The starting design is a 65-residue minibinder whose three helices lie against a mostly helical surface of its target, a bacterial transporter protein. All structures and binding outcomes described here are computed predictions, and none comes from an assay.

Target sequence: MKKLLASVALAAIALTGASAQAEDYPSRTIEVITHAGNGGGTDVTARMMMLRARRELGEDMVVLNKKGGGGAVAMDHYLDVPADGHAILVFTIGHAATVAKGKTKLTLDDIRPIARGTDDPQILMVRCGEYDNAEAFVAVQKDNALSYGTTHLGNINDVSAFMFTTKGGLQTPKIVPFDGGGELATQLLAGAVDVAVLNLAEAGSQIDAGEVCPIVVLADNRMNGLPDVSTAKELGIDVSFSTVRGFVVHKNTPDEVAEKIEASLFKAMNHGVYQGFLESVGLDSTSVAGSDVWGAQINAMTNDMNAALKELGFIE

Starting binder sequence: MKKLSEEEIISLAVELIELEVDDETLGKIFKLVVNSPGNKNKTYEFISKVFSEFEKRKKEKEKKK

The two are predicted to dock like this:
Amino acid sequence: MKKLLASVALAAIALTGASAQAEDYPSRTIEVITHAGNGGGTDVTARMMMLRARRELGEDMVVLNKKGGGGAVAMDHYLDVPADGHAILVFTIGHAATVAKGKTKLTLDDIRPIARGTDDPQILMVRCGEYDNAEAFVAVQKDNALSYGTTHLGNINDVSAFMFTTKGGLQTPKIVPFDGGGELATQLLAGAVDVAVLNLAEAGSQIDAGEVCPIVVLADNRMNGLPDVSTAKELGIDVSFSTVRGFVVHKNTPDEVAEKIEASLFKAMNHGVYQGFLESVGLDSTSVAGSDVWGAQINAMTNDMNAALKELGFIE
Amino acid sequence: MKKLSEEEIISLAVELIELEVDDETLGKIFKLVVNSPGNKNKTYEFISKVFSEFEKRKKEKEKKK
């Protein structure tokens, strides 16, 4: 009698558990965990995605801001949540850097990529007319160190400049920091630096005026807004760095749940409200990508960040 | 020639979020209403205000049920 009652109870638990994972997802409020404060780009990206993702998933979604440790607090919190699809982590280039430094318990083996929401490439910009073409810009640096302006907020900007010159076989750049992209664009024009490392929208007015010229894009493909600007990869320099924000779940999330999350988020981010958001911050529909593209990018940027940090002496 | 106030622009952006028009049209209108000035940090701040208003109205509608 005890063995029969235990078998019935175990079977009931197993059936209930299977039904909750396969047929009843989502079954409660979904948390979208960020490392950022309210109102920043990561917070806004999550909230823009959630506008239509709630409809696609049929359940409410809330943002949970877990600040600290360059994303370590959010990532360490995420390791403790159930792997049932009711917690989604926003993963950024900052998280990749923190993983590469070993400053979190989370490794890339702990996460399953879902979808990318924003992809804002790093762009090398110069004063218009300074170089005949991208090839001339690269060639001059084989024998001459140039000064590269970067921003206080852009750990990625410094790494981008270093990785571009190192992988290009160029002279080591002199890094000159500035307080923001608008200031940096102005100081590039004033001759304070030779090169500015910026996102497209940070110099939009100076580019439109024909004063600042993008010369190399650090992306896998040319940007739709810059069809005539070569990528570093087209120049034989294997560098791709973007300010990225995307979504991941626990590695152990059931496949059917993760696939539903991917389909729902991908559809939500292709909705016109999200696309209008992308355009309002200088991006376009190429920012949105599925799990294969996003996963490959997470791996590549984490590995490149690890290599750069070792070379720069920040880790062993 | 009279420009809309920030509060009026926020209200319009919330209304656009709630519309069921085709995706391409909605995206173009939302971008125009948000008025992206080429400074993405200020654009993020503005969109954050839109979300505060959107969530407020959502909660008010839920209380009326």
């Amino acid at each position: 009698m005890k063995k029969l009652l235990a078998s019935v109870a175990l079977a009931a638990i197993a059936l209930t558990g299977a039904s909750a994972q396969a047929e009843d997802y989502p079954s409660r409020t979904i948390e979208v965990i960020t490392h950022a404060g309210n109102g920043g780009g990561t917070d806004v990206t999550a909230r823009m995605m959630m506008l239509r993702a709630r409809r696609e998933l049929g359940e409410d979604m809330v943002v949970l801001n877990k600040k600290g440790g360059g994303g370590a607090v959010a990532m360490d919190h995420y390791l403790d949540v159930p792997a049932d699809g009711h917690a989604i982590l926003v993963f950024t280039i900052g998280h990749a850097a923190t993983v590469a430094k070993g400053k979190t318990k989370l490794t890339l083996d702990d996460i399953r990529p879902i979808a990318r929401g924003t992809d804002d490439p790093q762009i090398l910009m110069v004063r218009c007319g300074e170089y005949d073409n991208a090839e001339a810009f690269v060639a001059v640096q084989k024998d001459n160190a140039l000064s590269y302006g970067t921003t206080h907020l852009g750990n990625i900007n410094d790494v981008s400049a270093f990785m571009f010159t190192t992988k290009g076989g160029l002279q080591t750049p002199k890094i000159v920091p500035f307080d923001g992209g608008g200031e940096l664009a102005t100081q590039l024009l004033a001759g304070a630096v030779d090169v500015a490392v910026l996102n497209l929208a940070e110099a939009g007015s100076q580019i439109d005026a024909g004063e600042v010229c993008p010369i190399v894009v650090l992306a896998d493909n040319r940007m739709n807004g810059l069809p005539d600007v070569s990528t570093a990869k087209e120049l034989g320099i294997d560098v791709s760095f973007s300010t990225v924000r995307g979504f991941v779940v626990h590695k152990n999330t059931p496949d059917e749940v993760a696939e539903k999350i991917e389909a729902s988020l991908f559809k939500a981010m292709n909705h016109g409200v999200y696309q209008g958001f992308l355009e309002s911050v200088g991006l376009d529909s190429t920012s949105v990508a599925g799990s294969d593209v996003w996963g490959a990018q997470i791996n590549a940027m984490t590995n490149d960040m690890n290599a750069a940090l070792k070379e720069l002496g920040f880790i062993e | 020639m009279k420009k809309l106030s920030e509060e009026e622009i926020i209200s319009l952006a919330v209304e656009l979020i709630e519309l069921e028009v085709d995706d391409e049209t909605l995206g173009k209108i939302f971008k125009l209403v948000v008025n992206s000035p080429g400074n993405k940090n200020k654009t993020y701040e503005f969109i954050s205000k839109v979300f505060s208003e959107f969530e407020k109205r959502k909660k008010e509608k839920e209380k009326k049920k």

At the centre of the interface, the binder's Phe30, Tyr44, Ile47 and Phe51 cover a hydrophobic patch that includes target Val44, Met48, Leu51, Val273, Phe277 and Val281. Around it, binder Glu20, Lys31, Lys40, Glu55 and Lys58 form salt bridges with target Arg55, Glu279, Asp120, Arg54 and Asp60, respectively.

What would you predict for complex formation on changing the binder's threonine 43 to methionine and tyrosine 44 to methionine?

Result: Complex formation is predicted to be strongly disfavoured, so the starting design remains the running best. Both residues sit in the third helix. Thr43 rests against target Ser280 and Val281, while Tyr44 fits among target Gly41, Val44, Phe277 and Val281 and hydrogen-bonds to Arg245. The mutant cannot be placed reliably on the target. Replacing a rigid ring with a flexible chain is a plausible cause, but the two edits cannot be judged separately.

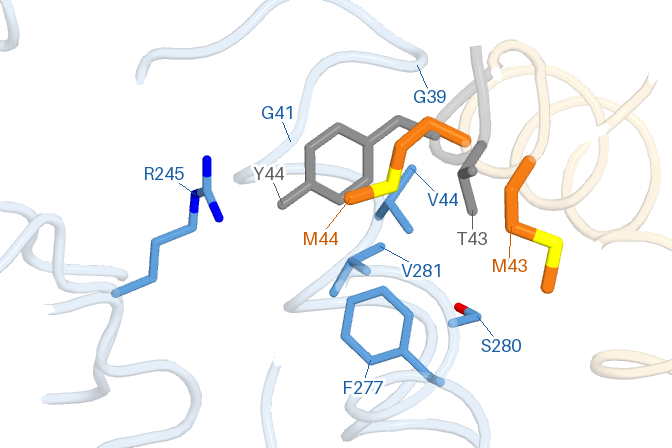
Threonine 43 to methionine and tyrosine 44 to methionine, with old side chains gray, new ones orange and target residues, including Val44, Arg245, Phe277 and Val281, blue. Dashes in these pictures mark polar contacts in a single prediction; the description keeps to bonds found in a majority of the models.

Can you tell me whether serine 52 to lysine, in the binder's third helix, improves or worsens binding?

Result: It improves predicted binding, and this mutant becomes the running best. Ser52 has no lasting contact with the target, and Lys52 only grazes target Asn38. Elsewhere, binder Asn35 settles against target Ser280. A small shift in how the binder sits may contribute, but the lysine's own contact explains little.

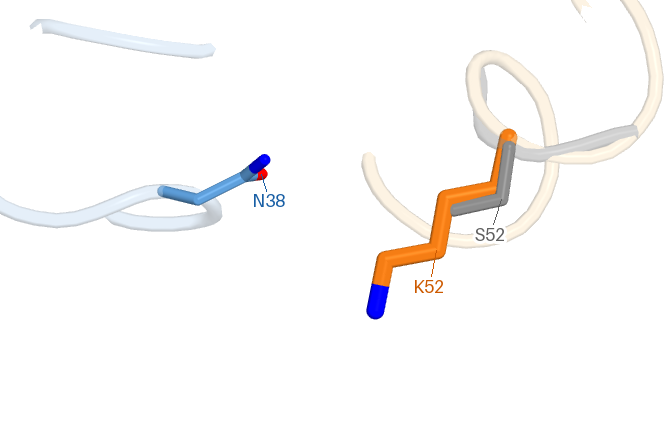
Serine 52 to lysine near target Asn38, with the old binder laid onto the new pose.

How is binding affected by leucine 16 to isoleucine, in the binder's first helix?

Result: Positively, according to the prediction, and the edit joins Lys52 in the running best. Both side chains merely brush target Val273, so the contacts do not explain the gain.

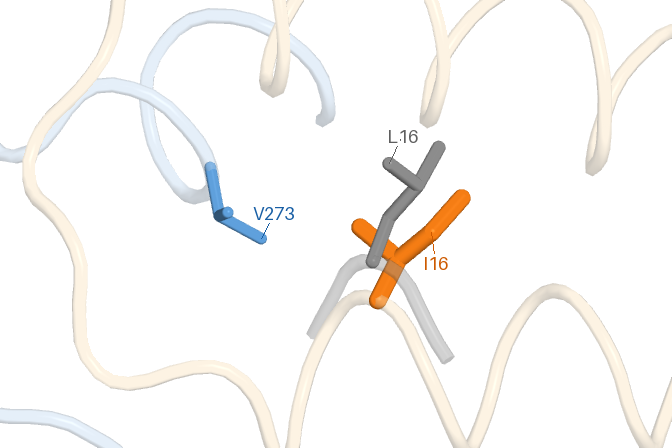
Leucine 16 to isoleucine beside target Val273.

What happens to complex formation with aspartate 22 to leucine, in the loop after the binder's first helix?

Result: It is predicted to be much less favourable, and the edit is dropped. In the running best, Asp22 lies against target His271 and hydrogen-bonds to the backbone of Gly272. A leucine side chain cannot make that bond, and it finds no stable contact of its own. Binder Asn35 also loses its hold on target Ser280. These losses appear to outweigh a salt bridge gained between binder Lys40 and target Asp120.

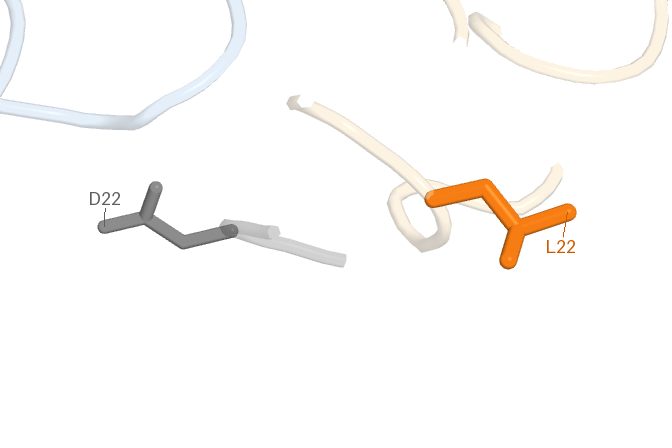
Aspartate 22 to leucine, with the old binder laid onto the new pose and no target residue near enough to draw.

Does changing the binder's isoleucine 29 to leucine and phenylalanine 51 to leucine improve or worsen binding?

Result: The pair improves modelled binding, and both edits enter the running best. Position 29, in the second helix, makes no steady contact before or after. In the third helix, the binder's new Leu51 keeps the phenylalanine's contacts with target Arg47, Met48 and Leu51 and also reaches Val44, which suggests a closer fit.

Other contacts shift too. Binder Asp23 takes over from Asp22 at target His271 and Gly272, binder Phe30 meets target Gly276, and binder Glu20 loses its salt bridge to target Arg55. Neither edit can be credited alone.

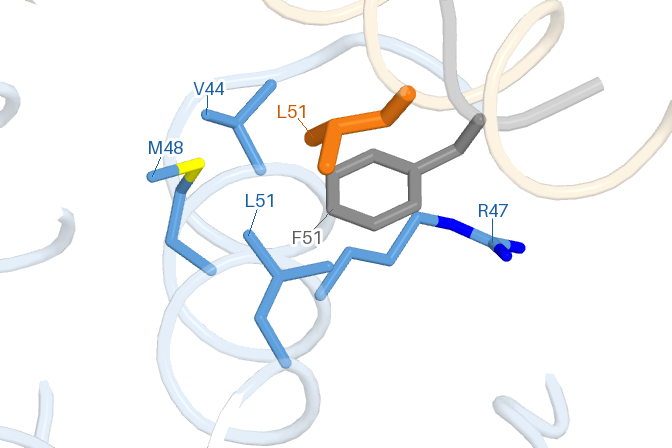
Phenylalanine 51 to leucine among target Val44, Arg47, Met48 and Leu51.

How is binding affected by changing the binder's lysine 40 to tyrosine and phenylalanine 54 to leucine?

Result: Negatively, in the prediction, so neither edit is kept. In the running best, the loop residue Lys40 lies by target Gly204 and forms a salt bridge with Asp208, whereas the uncharged Tyr40 only skims target Ser280. In the third helix, Leu54 scarcely reaches target Leu51, which the larger Phe54 presses against. Binder Lys31 also leaves target Gly276. Either edit, or both, could account for the decline.

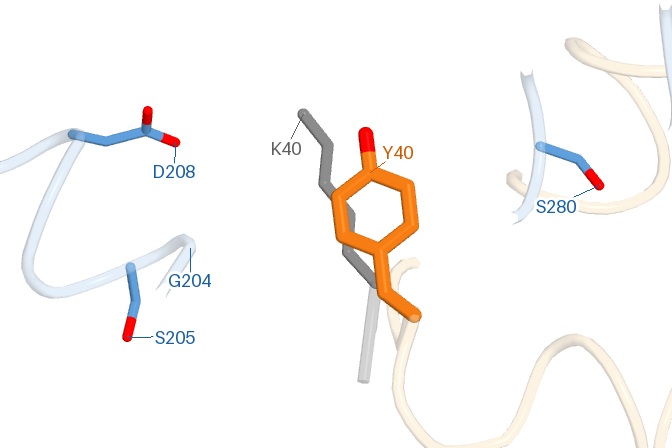
Lysine 40 to tyrosine with target Gly204, Ser205, Asp208 and Ser280.

What would you predict for complex formation on changing the binder's tyrosine 44 to phenylalanine?

Result: It is predicted to be essentially unaffected, and the running best keeps Tyr44. Removing the hydroxyl costs the hydrogen bond to target Arg245, but the ring still sits among target Gly41, Val44, Phe277 and Val281. Binder Phe30 loses touch with target Gly276. The ring's packing therefore seems to matter more than the hydrogen bond.

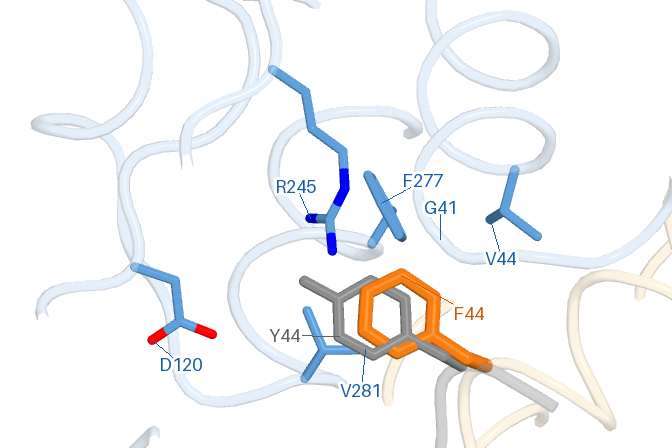
Tyrosine 44 to phenylalanine with target Gly41, Val44, Arg245, Phe277 and Val281.

Can you tell me whether leucine 26 to isoleucine, in the binder's second helix, improves or worsens binding?

Result: Neither; it looks neutral in the prediction, and Leu26 stays. Both side chains rest on target Val273, although binder Phe30 again slips away from target Gly276. The site appears to accept either branching pattern in a hydrophobic residue of this size.

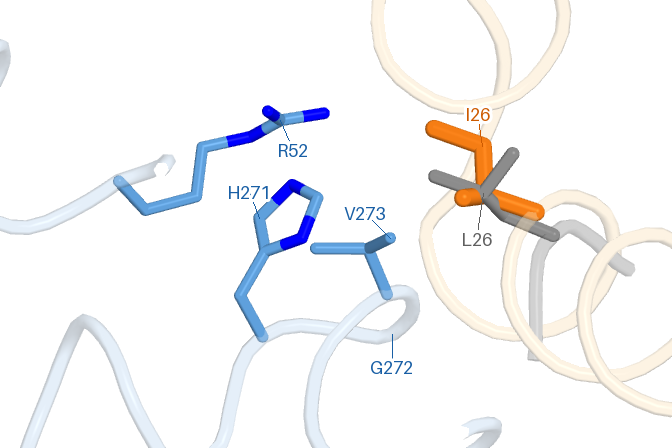
Leucine 26 to isoleucine with target Arg52, His271, Gly272 and Val273.

How does binding respond to changing the binder's phenylalanine 30 to leucine and glutamate 55 to lysine?

Result: Very negatively, as computed, and the running best is unchanged. Phe30, in the second helix, spans target Met48, Val273, Gly276 and Phe277, while Glu55, in the third, pairs with target Arg54. No dependable bound arrangement emerges for the mutant. Leucine may underfill the ring's space, and lysine may repel the arginine, but this mutant cannot show which matters more.

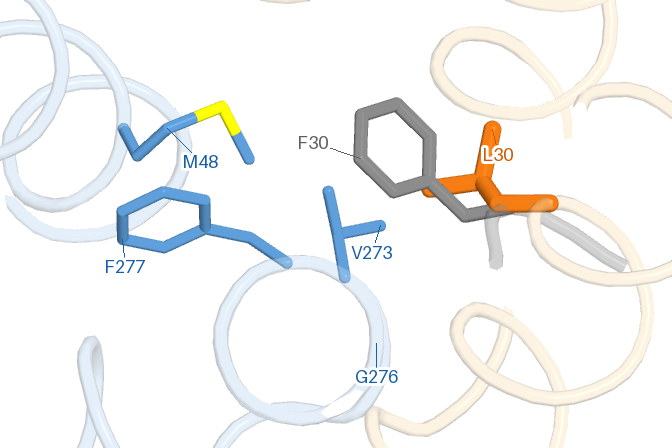
Phenylalanine 30 to leucine, with the mutant laid onto the earlier pose beside target Met48, Val273, Gly276 and Phe277.

What effect would you expect on complex formation from changing the binder's leucine 26 to tryptophan?

Result: Complex formation is predicted to be strongly disfavoured, and the edit is discarded. Trp26 keeps the leucine's contact with target Val273 and extends to Arg52 and His271. Binder Glu20 and Lys31 gain salt bridges to target Arg55 and Glu279, and binder Asn41 hydrogen-bonds to target Ser205. However, binder Asp23 loses its packing against target Gly272, as does binder Lys31 against target Gly276 and Ser280.

Since isoleucine is tolerated here, the likely trouble is bulk that unseats the second helix. New contacts do not necessarily mean a better fit.

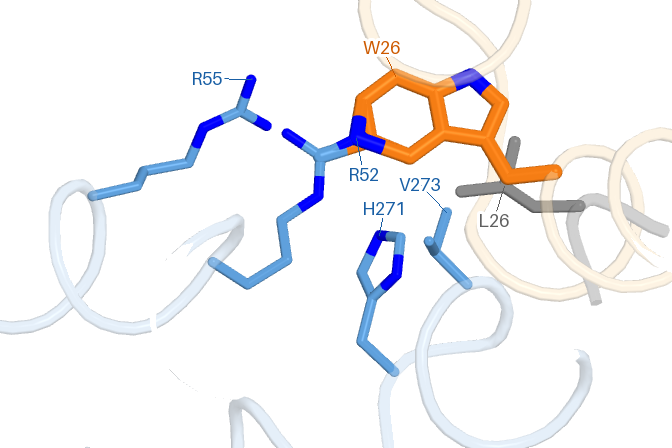
Leucine 26 to tryptophan with target Arg52, Arg55, His271 and Val273.

Does changing the binder's leucine 51 to aspartate improve or worsen binding?

Result: It greatly worsens predicted binding, so the leucine stays. Asp51 forms a salt bridge with target Arg47 and still touches Met48, but it gives up target Val44 and Leu51. Binder Lys31 and Ser48 also lose contact with target Gly276 and Gly39, respectively. The salt bridge probably cannot repay the lost packing and the cost of placing a charge in a largely hydrophobic site.

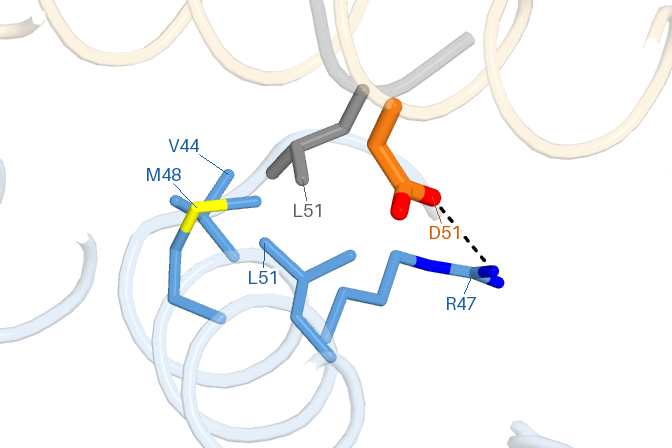
Leucine 51 to aspartate among target Val44, Arg47, Met48 and Leu51.

How is binding affected by changing the binder's lysine 40 to glutamine?

Result: It isn't, really, as far as the prediction goes, and the running best retains Lys40. In place of the lysine's contacts with target Gly204 and Asp208, Gln40 hydrogen-bonds to target Asp120 and the backbone of Val281, and lies against Ala201 and Val281. Binder Phe30 leaves target Gly276, and binder Asn35 loses its hydrogen bond to the backbone of target Ser280. Glutamine's new polar partners may offset the missing salt bridge, whereas tyrosine finds no such partners.

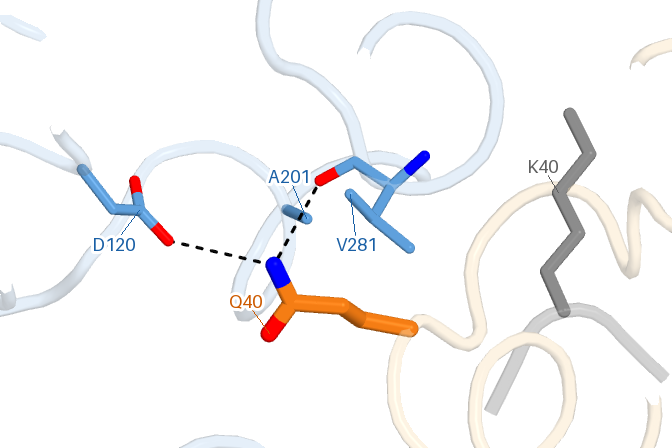
Lysine 40 to glutamine near target Asp120, Ala201 and Val281, with the old binder laid onto the new pose.

What would you predict for complex formation on changing the binder's phenylalanine 30 to threonine and leucine 51 to tryptophan?

Result: It is predicted to be far less favourable, and neither edit is carried forward. Phe30 and Leu51 of the binder cover neighbouring parts of the hydrophobic patch, both touching target Met48. The mutant's placement is too uncertain to assign contacts. Small, polar threonine may leave a gap, and tryptophan may crowd its site, but their effects are not separated here.

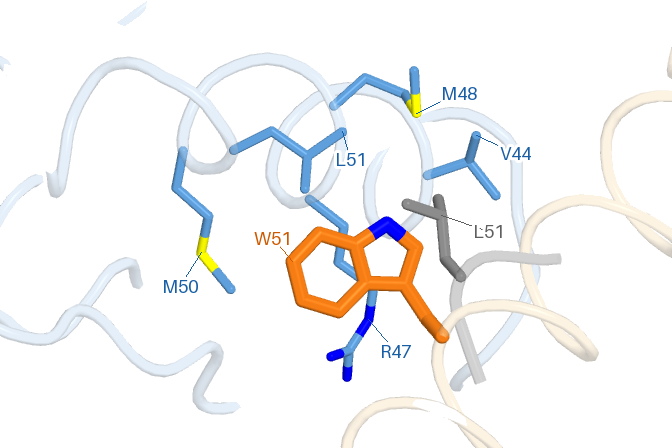
Leucine 51 to tryptophan with target Val44, Arg47, Met48, Met50 and Leu51.

Can you tell me whether isoleucine 47 to histidine, in the binder's third helix, improves or worsens binding?

Result: It worsens computed binding, and Ile47 stays. Isoleucine nestles against target Val44, Met48 and Phe277. Of these, histidine keeps only Phe277, while adding a hydrogen bond to target Ser280. Binder Asp23, Phe30 and Lys31 also lose their packing against target Gly272, Phe277 and Ser280, respectively. A polar ring seems poorly suited to this nonpolar centre.

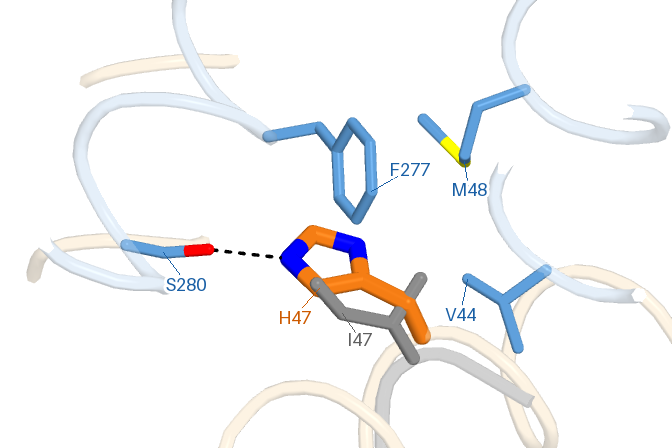
Isoleucine 47 to histidine with target Val44, Met48, Phe277 and Ser280.

Which design is best overall?

It is the one combining leucine 16 to isoleucine, isoleucine 29 to leucine, phenylalanine 51 to leucine and serine 52 to lysine. It is predicted to bind far better than the starting design, and its interface is modelled with confidence.

Final binder sequence: MKKLSEEEIISLAVEIIELEVDDETLGKLFKLVVNSPGNKNKTYEFISKVLKEFEKRKKEKEKKK

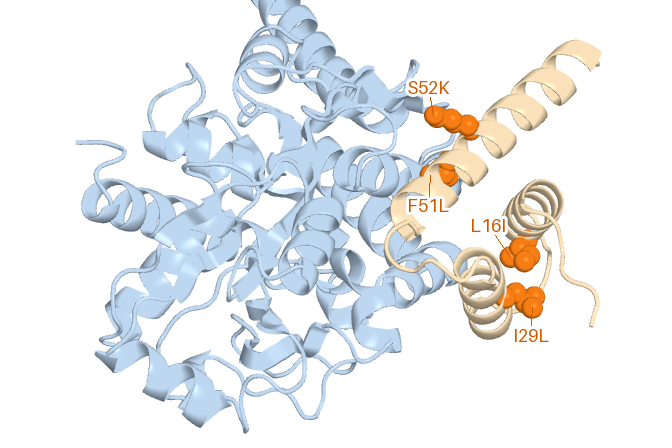
The whole final complex, with the target pale blue, the binder pale orange and the side chains that differ from the start as orange spheres.

What does this target want from a binder?

The predictions favour a well-fitted hydrophobic face on the binder's second and third helices. That means an aromatic ring at position 44, with the hydroxyl optional, isoleucine at 47, and a medium-sized aliphatic residue at 26. They also favour phenylalanine at 30 and leucine at 51, although Phe30 is only ever replaced alongside another edit, and the gain with Leu51 is shared with Leu29. Binder Ile16 and Lys52 are preferred too, for reasons their contacts leave unclear.

Around that face, the predictions favour polar residues that find partners: the binder's aspartates at 22 and 23 near target His271 and Gly272, lysine or glutamine at binder position 40, and possibly binder Glu55 opposite target Arg54. They argue against leucine at binder position 22, tryptophan at 26, histidine at 47 and aspartate at 51. On this surface, a new hydrogen bond or salt bridge is not expected to make up for disturbed packing at the centre.